The target is UPF0102 protein GXZ86_02520, from Eubacteriales.

Target sequence: MKKSYEKGLQGEQIAAQYLEAIGYKILKTRYRIIGGEIDLIVKDGDVTCFVEVKYRPDARLGDALDAITEKKLARIAYAKKVWLQEHPATKTRTDIVEITRAGVRLLKGE

Starting nanobody, numbered sequentially along its chain: QVQLVETGGGLVQPGGSLRLSCTASGFTFSNNVMTWYRQAPGKQRELVAVILPFDGPSNYTDSVRGRFTISRDNTKNMVYLQMNSLKPEDTAVYYCNVAFKNSWGQGTQVTVSS

Modelled complex:
């Protein structure tokens, strides 16, 4: 398990490391269920944050980052609903972490 | 064990420059986020800069953006902080760190004074 993770998905792992470095607590990585997925679930103080990771380290000037499709938004919404049934939370937020050659951006939602 | 050794601090006049270095060992350096923190007397330790793994990008606290540059050399397991246009407010002990490790070096003193 640990050795496989070190060879596996780097974008979500890097985003998790970044979020921990800036003060967040990681609750779950790669939360996947039938019909849904969430890249990261974290705590920002008392707020439970559902994080989508956009990792494009080779993106150059003029390259566009992929928009989140309507289908993917539905899968995220379903996964959030399932998570919250098992882990009730009073405050939640949906965030995007963008990692490109140009920098790291955390887009906090509502 | 994780070991972090900071060097390159010193006394410098306002407007001057310093380059800090951090030698790291005891972990897989290239696939970890590295940070610089600083702590002034009587204040809490604060984040200064962060650099993502491999050839990843950097980010900075607002007070140093445009003046400081974090970089890494993954072949030498080193992290650097180039500090330009130094101000008295930058006076602090500077520490490097790895995101997931609770291991700190002795730090290196930077003093910006007339």
């Amino acid at each position: 398990m640990k050795k496989s993770y070190e060879k596996g998905l780097q974008g979500e792992q890097i985003a998790a490391q970044y979020l921990e470095a800036i003060g967040y607590k990681i609750l779950k990585t790669r939360y996947r269920i039938i019909g849904g997925e969430i890249d990261l679930i974290v705590k920002d103080g008392d707020v439970t944050c559902f994080v989508e990771v956009k990792y494009r380290p080779d993106a150059r000037l003029g390259d566009a980052l992929d928009a989140i499709t309507e289908k993917k938004l539905a899968r995220i919404a379903y996964a959030k609903k399932v998570w919250l049934q098992e882990h009730p939370a009073t405050k939640t937020r949906t965030d995007i972490v963008e990692i490109t050659r140009a920098g790291v951006r955390l887009l906090k939602g509502e | 064990q994780v070991q972090l050794v900071e060097t390159g601090g010193g006394l410098v006049q306002p407007g001057g420059s310093l380059r800090l270095s951090c030698t790291a060992s005891g972990f897989t350096f290239s696939n970890n986020v590295m940070t610089w923190y600083r702590q002034a007397p009587g204040k809490q330790r604060e984040l200064v800069a962060v650099i993502l793994p491999f050839d990843g990008p950097s980010n900075y606290t607002d007070s140093v953006r445009g003046r400081f540059t974090i970089s890494r050399d993954n072949t030498k397991n080193m992290v650097y902080l180039q500090m330009n246009s130094l101000k008295p407010e930058d006076t602090a002990v500077y520490y490097c760190n790895v995101a997931f490790k609770n291991s700190w070096g002795q730090g290196t003193q930077v003093t910006v004074s007339s």

All structures and binding changes here come from a computer model's assessment of predicted interfaces, not from measurement.

## Design 1: Asn32 and Asn59

What happens when the binder's CDR1 loop takes asparagine 32 to isoleucine, and its CDR2 loop asparagine 59 to aspartate? The starting design, our running best, cannot be placed reliably on the target, so its contacts are unknown.

Prediction: The pair is predicted to impair binding. The mutant has no dependable placement either, so contacts cannot explain the result.

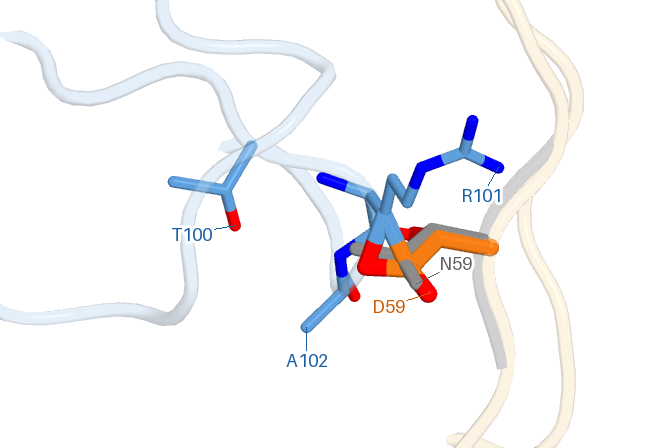
Asparagine 59 to aspartate, with the old binder overlaid on the new pose, the old side chain gray, the new one orange, and target Thr100, Arg101 and Ala102 blue. Throughout, dashed lines are the polar contacts of just the one model drawn; some don't hold up in repeat predictions, and the text doesn't count them.

## Design 2: Leu52 and Pro53

How does the binder respond to leucine 52 to phenylalanine with proline 53 to leucine, both in CDR2?

Prediction: Predicted affinity is lower than for the start. The added hydrophobic bulk leaves the binding mode unresolved, and the two effects cannot be separated.

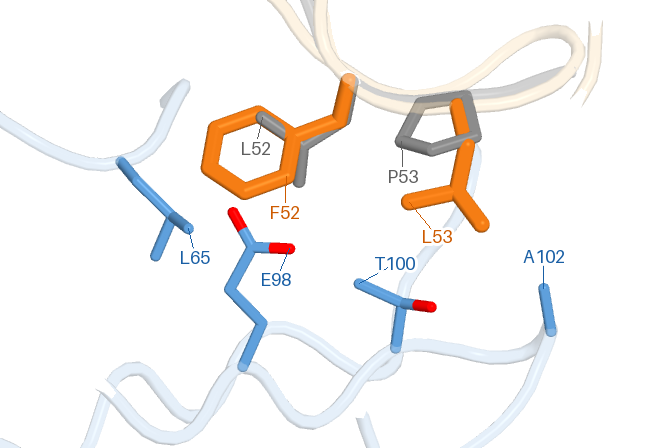
Leucine 52 to phenylalanine and proline 53 to leucine, overlaid near target Leu65, Glu98, Thr100 and Ala102.

## Design 3: Pro53

What about proline 53 to asparagine alone, putting a polar amide in CDR2?

Prediction: This is expected to be a weaker binder, again with no clear docking position. Proline restricts the backbone, so removing it may loosen the loop.

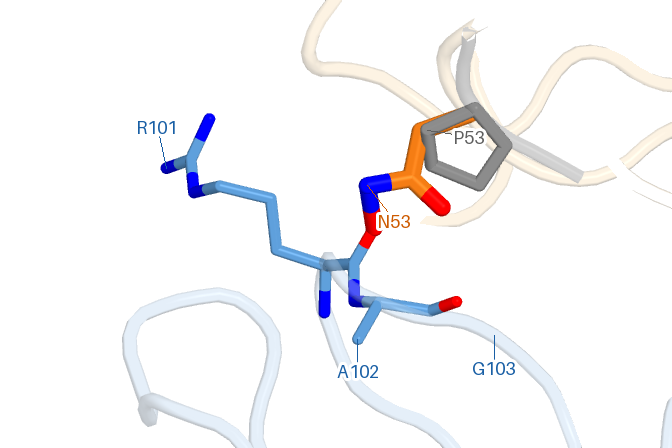
Proline 53 to asparagine, overlaid beside target Arg101, Ala102 and Gly103.

## Design 4: Pro53

Does a smaller polar side chain suit this spot, with proline 53 to serine?

Prediction: Predicted binding is weaker than the running best's. The interface remains uncertain, though serine also lacks proline's backbone constraint.

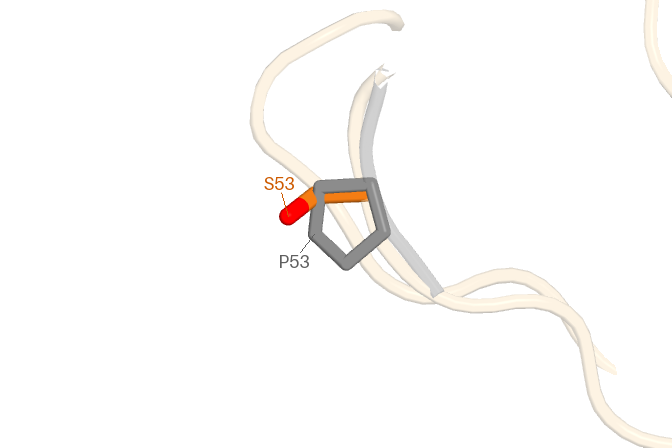
Proline 53 to serine in overlay, with no target residue near enough to draw.

## Design 5: Asn31 and Asn32

What follows from making CDR1 less polar, through asparagine 31 to threonine and asparagine 32 to isoleucine?

Prediction: The mutations are predicted to destabilize the complex. Both new side chains branch close to the backbone and could alter the loop's shape, but there are no trustworthy contacts to check.

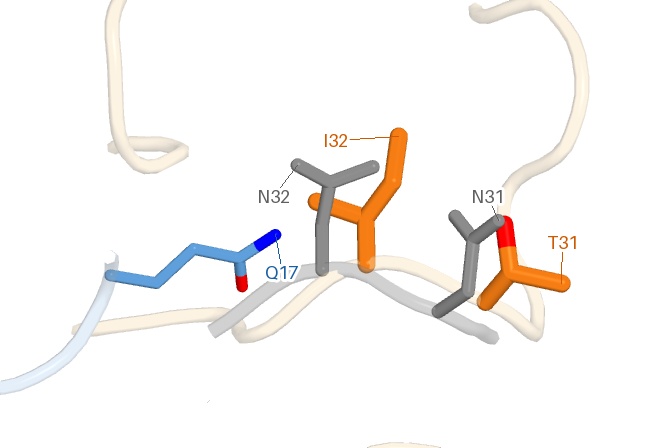
Asparagine 31 to threonine and asparagine 32 to isoleucine, with target Gln17.

## Design 6: Pro53

How does an aromatic ring fare in CDR2, with proline 53 to tyrosine?

Prediction: Tyrosine is predicted to impair binding relative to the start. Its broad ring offers packing surface, yet the binder finds no definite site.

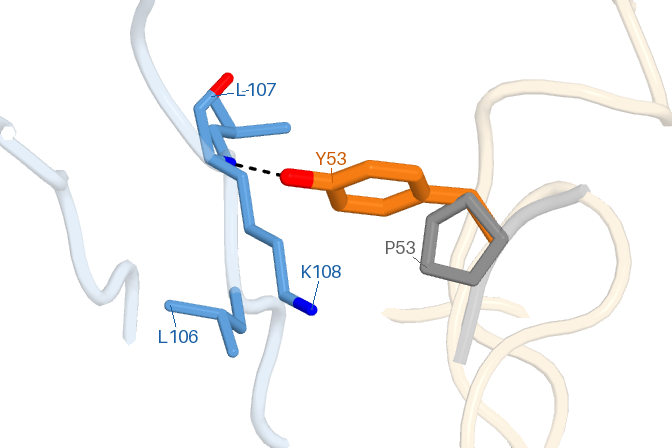
Proline 53 to tyrosine, overlaid near target Leu106, Leu107 and Lys108.

## Design 7: Thr35 and Phe100

What if threonine 35 to arginine adds a positive charge to CDR1, while phenylalanine 100 to asparagine removes a ring from CDR3?

Prediction: Predicted affinity is lower. With the binder's position in doubt, the cause could be the long charged side chain, the lost hydrophobic surface, or both.

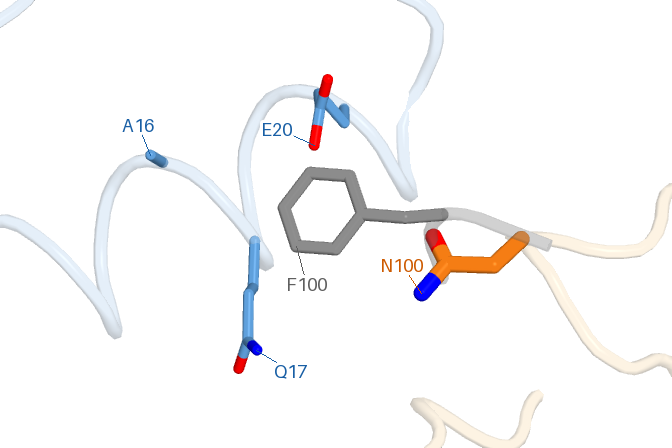
The binder's phenylalanine 100 to asparagine, with target Ala16, Gln17 and Glu20.

## Design 8: Val33

Does one extra carbon matter in CDR1, with valine 33 to leucine?

Prediction: The mutant is expected to be a weaker binder than the start. Its contacts are uncertain, but since both residues are hydrophobic, size or branching may matter here.

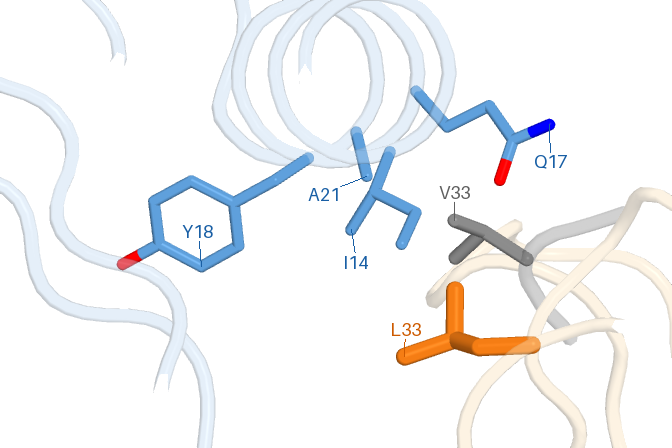
Valine 33 to leucine, among target Ile14, Gln17, Tyr18 and Ala21.

## Design 9: Val33 and Pro57

What comes of valine 33 to proline in CDR1, together with proline 57 to threonine in CDR2?

Prediction: The combination is predicted to destabilize the complex. Constraining one loop and freeing another could reshape either, and no reliable interface emerges to tell us more.

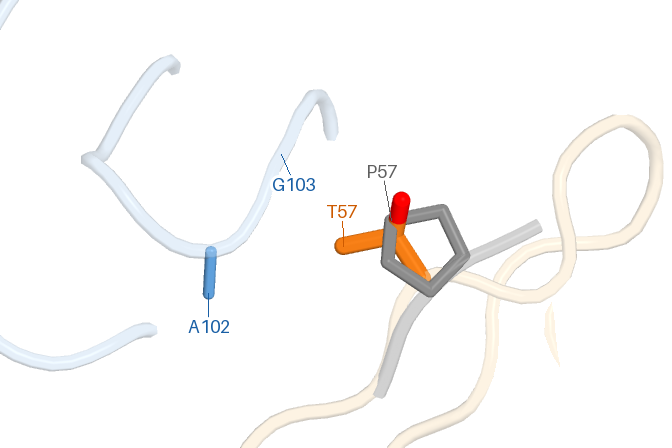
Proline 57 to threonine, overlaid beside target Ala102 and Gly103.

## Design 10: Thr35 and Asn59

How do threonine 35 to valine, which removes a CDR1 hydroxyl, and asparagine 59 to serine, which shortens a CDR2 side chain, work together?

Prediction: Predicted binding is weaker. Both mutations change the options for hydrogen bonding, but the placement is too uncertain to identify a lost bond.

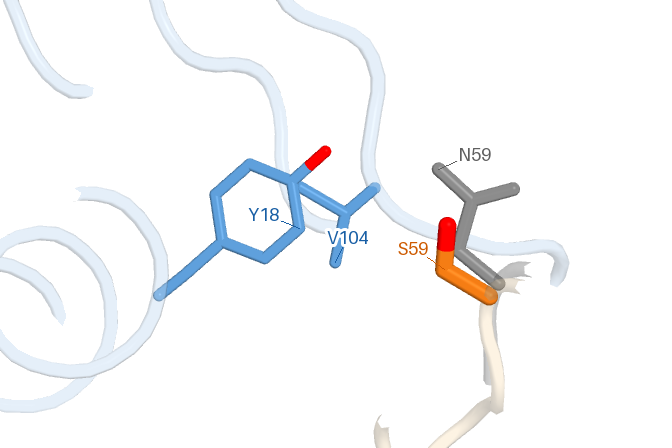
Asparagine 59 to serine, with target Tyr18 and Val104.

## Design 11: Thr35

What does threonine 35 to valine do by itself?

Prediction: Alone, it is also predicted to impair binding against the start. The residues have similar shapes, so the hydroxyl may be useful, though its partner, if any, is unknown.

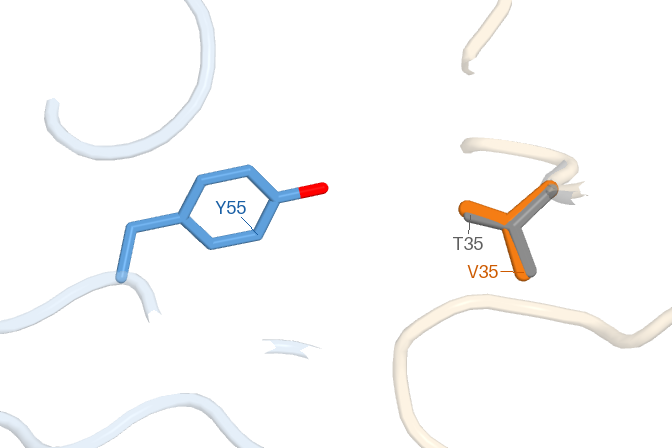
Threonine 35 to valine, overlaid near target Tyr55.

## Design 12: Pro53

How does CDR2 take the largest side chain, with proline 53 to tryptophan?

Prediction: Predicted affinity is lower, and the docking stays ambiguous. Small, polar and aromatic replacements all fall behind, suggesting that proline's effect on loop shape is what counts.

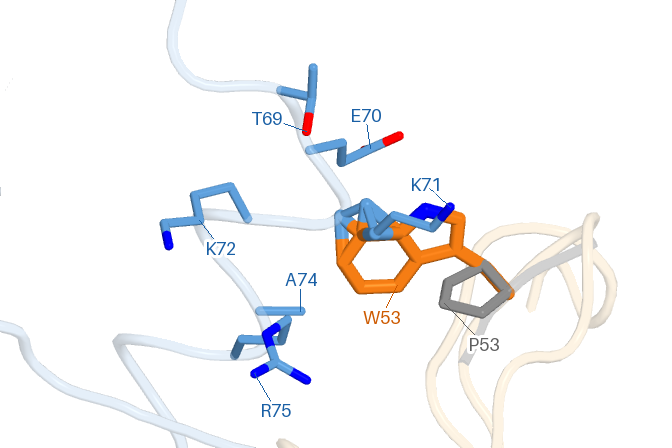
Proline 53 to tryptophan, overlaid near target Thr69, Glu70, Lys71, Lys72 and Arg75.

## Design 13: Pro57

What about the other CDR2 proline, with proline 57 to isoleucine?

Prediction: This design is expected to be a weaker binder than the running best. Pro57 may also help shape the loop, an inference without dependable contacts behind it.

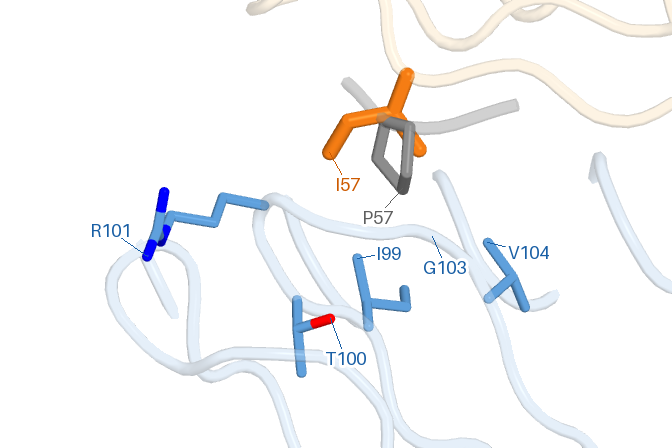
Proline 57 to isoleucine, with target Ile99, Thr100, Arg101, Gly103 and Val104.

## Design 14: Pro53 and Ala99

What is the effect of adding polar groups through proline 53 to threonine in CDR2 and alanine 99 to asparagine in CDR3?

Prediction: Together they are predicted to destabilize the complex, whose geometry remains unclear. Losing Pro53 might be enough, so this says little about position 99.

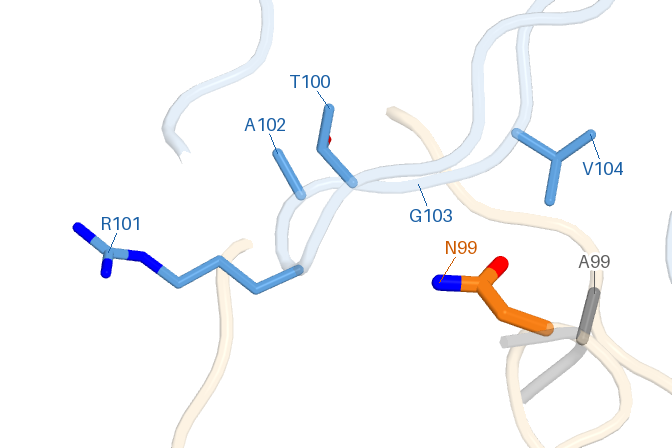
The binder's alanine 99 to asparagine, overlaid near target Thr100 through Val104.

## Design 15: Pro53 and Phe54

How do two bulkier CDR2 neighbors fare, with proline 53 to methionine and phenylalanine 54 to tryptophan?

Prediction: Predicted binding is weaker, with no well-defined interface. That fits the other Pro53 replacements and leaves the tryptophan's own effect open.

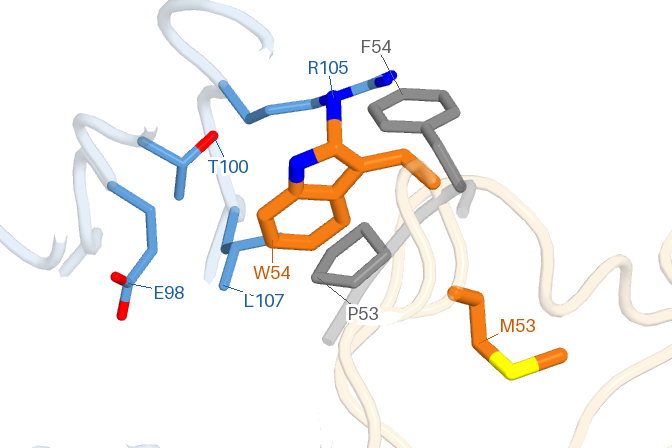
Proline 53 to methionine and phenylalanine 54 to tryptophan, overlaid near target Glu98, Thr100, Arg105 and Leu107.

## Design 16: Gly56

What happens when glycine 56 to threonine adds a small, branched, polar side chain to CDR2?

Prediction: The mutation is predicted to improve binding greatly, and this design replaces the start as the running best. The nanobody now has a credible position on the target. Its Thr56 forms a hydrogen bond with the backbone of target Arg101 and rests against Arg101 and Ala102, both in a loop.

Threonine probably helps in two ways. It allows fewer backbone conformations than glycine, which may steady CDR2, and it offers a hydroxyl and a methyl group to a target loop with accessible backbone.

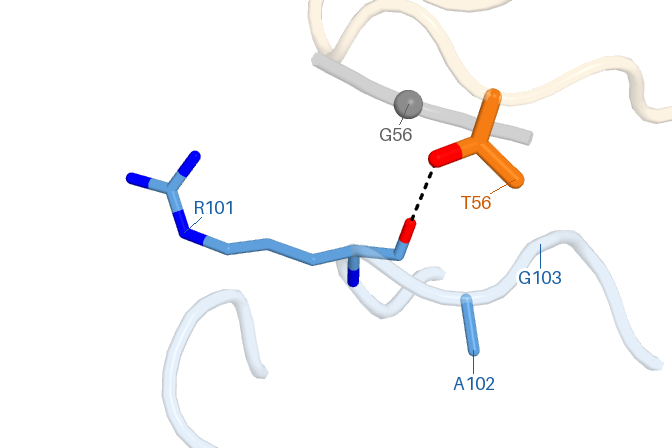
Glycine 56 to threonine, overlaid beside target Arg101, Ala102 and Gly103.

## Design 17: Asn31 and Val33

With Thr56 carried forward, what do asparagine 31 to threonine and valine 33 to asparagine do in CDR1? In the running best, the backbone of Asn31 hydrogen-bonds to target Gln13. Val33 lies against Ile14 and Gln17 on a target helix, and its backbone bonds to Gln17.

Prediction: Predicted affinity is far lower, and neither mutation is kept. The binder can no longer be placed with confidence, so its new contacts are unknown.

A polar amide may sit poorly beside the target's hydrophobic Ile14. Since leucine and proline at position 33 also appear in losing designs, valine's compact shape may matter as well. Still, the mutation at position 31 could account for some or all of the drop.

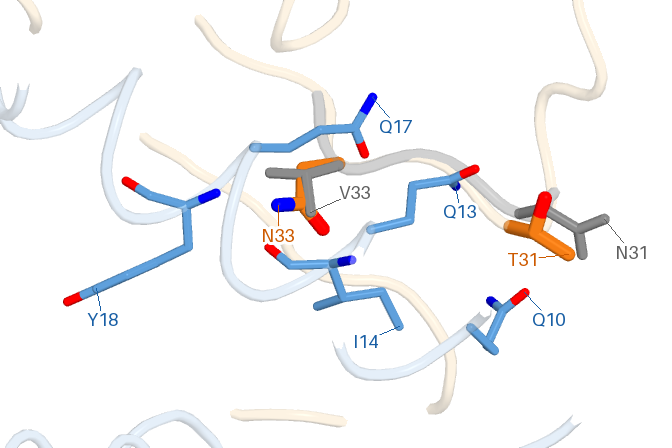
Asparagine 31 to threonine and valine 33 to asparagine, overlaid on the earlier pose near target Gln10, Gln13, Ile14, Gln17 and Tyr18.

## Design 18: Ser58 and Phe100

How does the binder respond to serine 58 to threonine in CDR2 and phenylalanine 100 to methionine in CDR3? Ser58 touches target Tyr18, while Phe100 lies across Ala16, Gln17 and Glu20 of the target helix and Ile26 of a strand.

Prediction: The pair is predicted to stabilize the complex, and both mutations join Thr56 in the running best. Thr58 still touches Tyr18. Met100 keeps the ring's neighbors and adds a hydrogen bond from its backbone to target Glu20. Elsewhere, binder Asn59 now contacts and hydrogen-bonds to target Tyr18, while binder Leu47 loses touch with target Ile22.

Flexible methionine may cover the same patch while letting the backbone settle against the helix, and threonine may help orient neighboring Asn59. Neither mutation is tested alone, so the gain belongs to the pair.

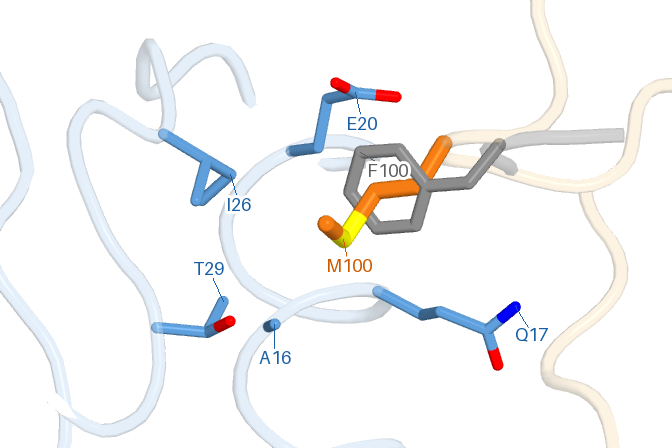
The binder's phenylalanine 100 to methionine, with target Ala16, Gln17, Glu20, Ile26 and Thr29.

## Design 19: Asn32 and Phe54

What results from asparagine 32 to tyrosine in CDR1 and phenylalanine 54 to isoleucine in CDR2? Asn32 touches and hydrogen-bonds to target Gln17. Phe54 reaches target Tyr55, Pro57, Thr100 and Arg101.

Prediction: Predicted binding is stronger than the running best's, and both mutations are kept. Tyr32 leans on Gln17 without the hydrogen bond, and Ile54 touches only Arg101, so their own contacts do not explain the gain.

Their neighbors shift, however. The backbone of binder Asn31 switches its bond from target Gln13 to Gln17, and binder Thr56 gains a bond to the backbone of target Thr100. Binder Leu52 leaves target Gly103 and meets Ile14, which binder Val33 no longer touches. The pair may therefore let both loops seat more favorably, though neither mutation can be credited separately.

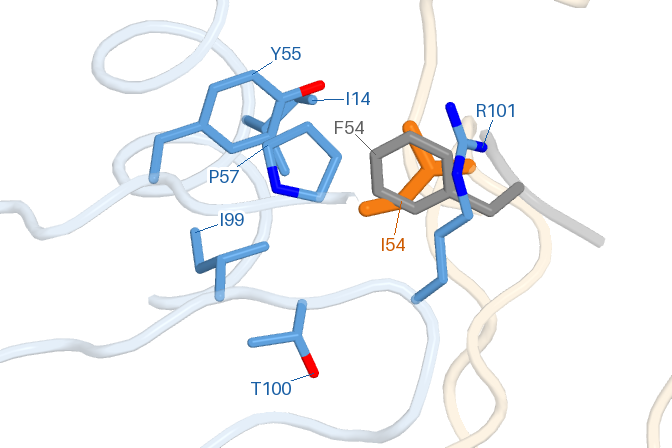
Phenylalanine 54 to isoleucine, with target Ile14, Tyr55, Pro57, Ile99, Thr100 and Arg101.

## The resulting nanobody

Design 19 is the overall best and is expected to be a far stronger binder than the start, with a confidently modelled interface. It carries asparagine 32 to tyrosine, phenylalanine 54 to isoleucine, glycine 56 to threonine, serine 58 to threonine and phenylalanine 100 to methionine.

Final sequence: QVQLVETGGGLVQPGGSLRLSCTASGFTFSNYVMTWYRQAPGKQRELVAVILPIDTPTNYTDSVRGRFTISRDNTKNMVYLQMNSLKPEDTAVYYCNVAMKNSWGQGTQVTVSS

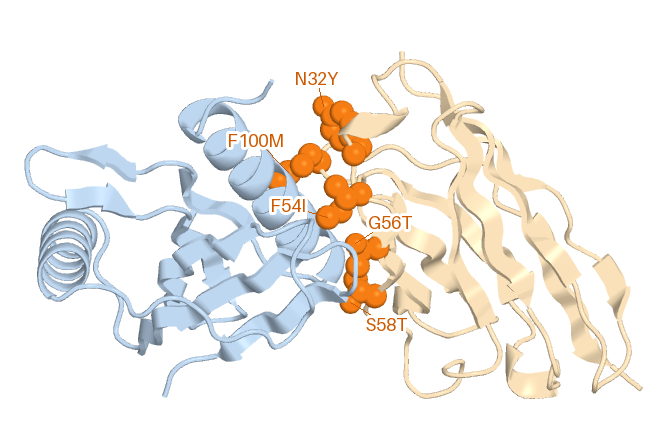
The whole final complex, with the target pale blue, the binder pale orange, and side chains that differ from the start as orange spheres.

## What this target wants

The predictions favor a binder that spans the target helix from Ile14 to Ile22 and the nearby stretch from Thr100 to Val104. On that stretch, the clearest preference is for threonine at binder position 56, small and able to hydrogen-bond to the target's backbone. Hydrophobic Leu52, Pro53 and Ile54 of the binder together cover target Ile14, Arg101 and Val104.

On the helix, target Gln17 is the hub, bonding to the backbones of binder Asn31 and Val33 and touching Tyr32, Ala99 and Met100. Target Tyr18 is met by the binder's compact Val33 and polar Thr58 and Asn59, while framework Tyr37 bonds to the backbone of target Ala21. Flexible, hydrophobic Met100 with Thr58, and aromatic Tyr32 with Ile54, are favored as pairs.

The predictions argue against replacing binder Pro53 or Pro57, enlarging Val33 or removing the hydroxyl of Thr35, although that evidence comes from designs with uncertain placement. Once the interface is defined, the combination to avoid is threonine at position 31 with asparagine at 33, in the part of CDR1 that holds target Gln17.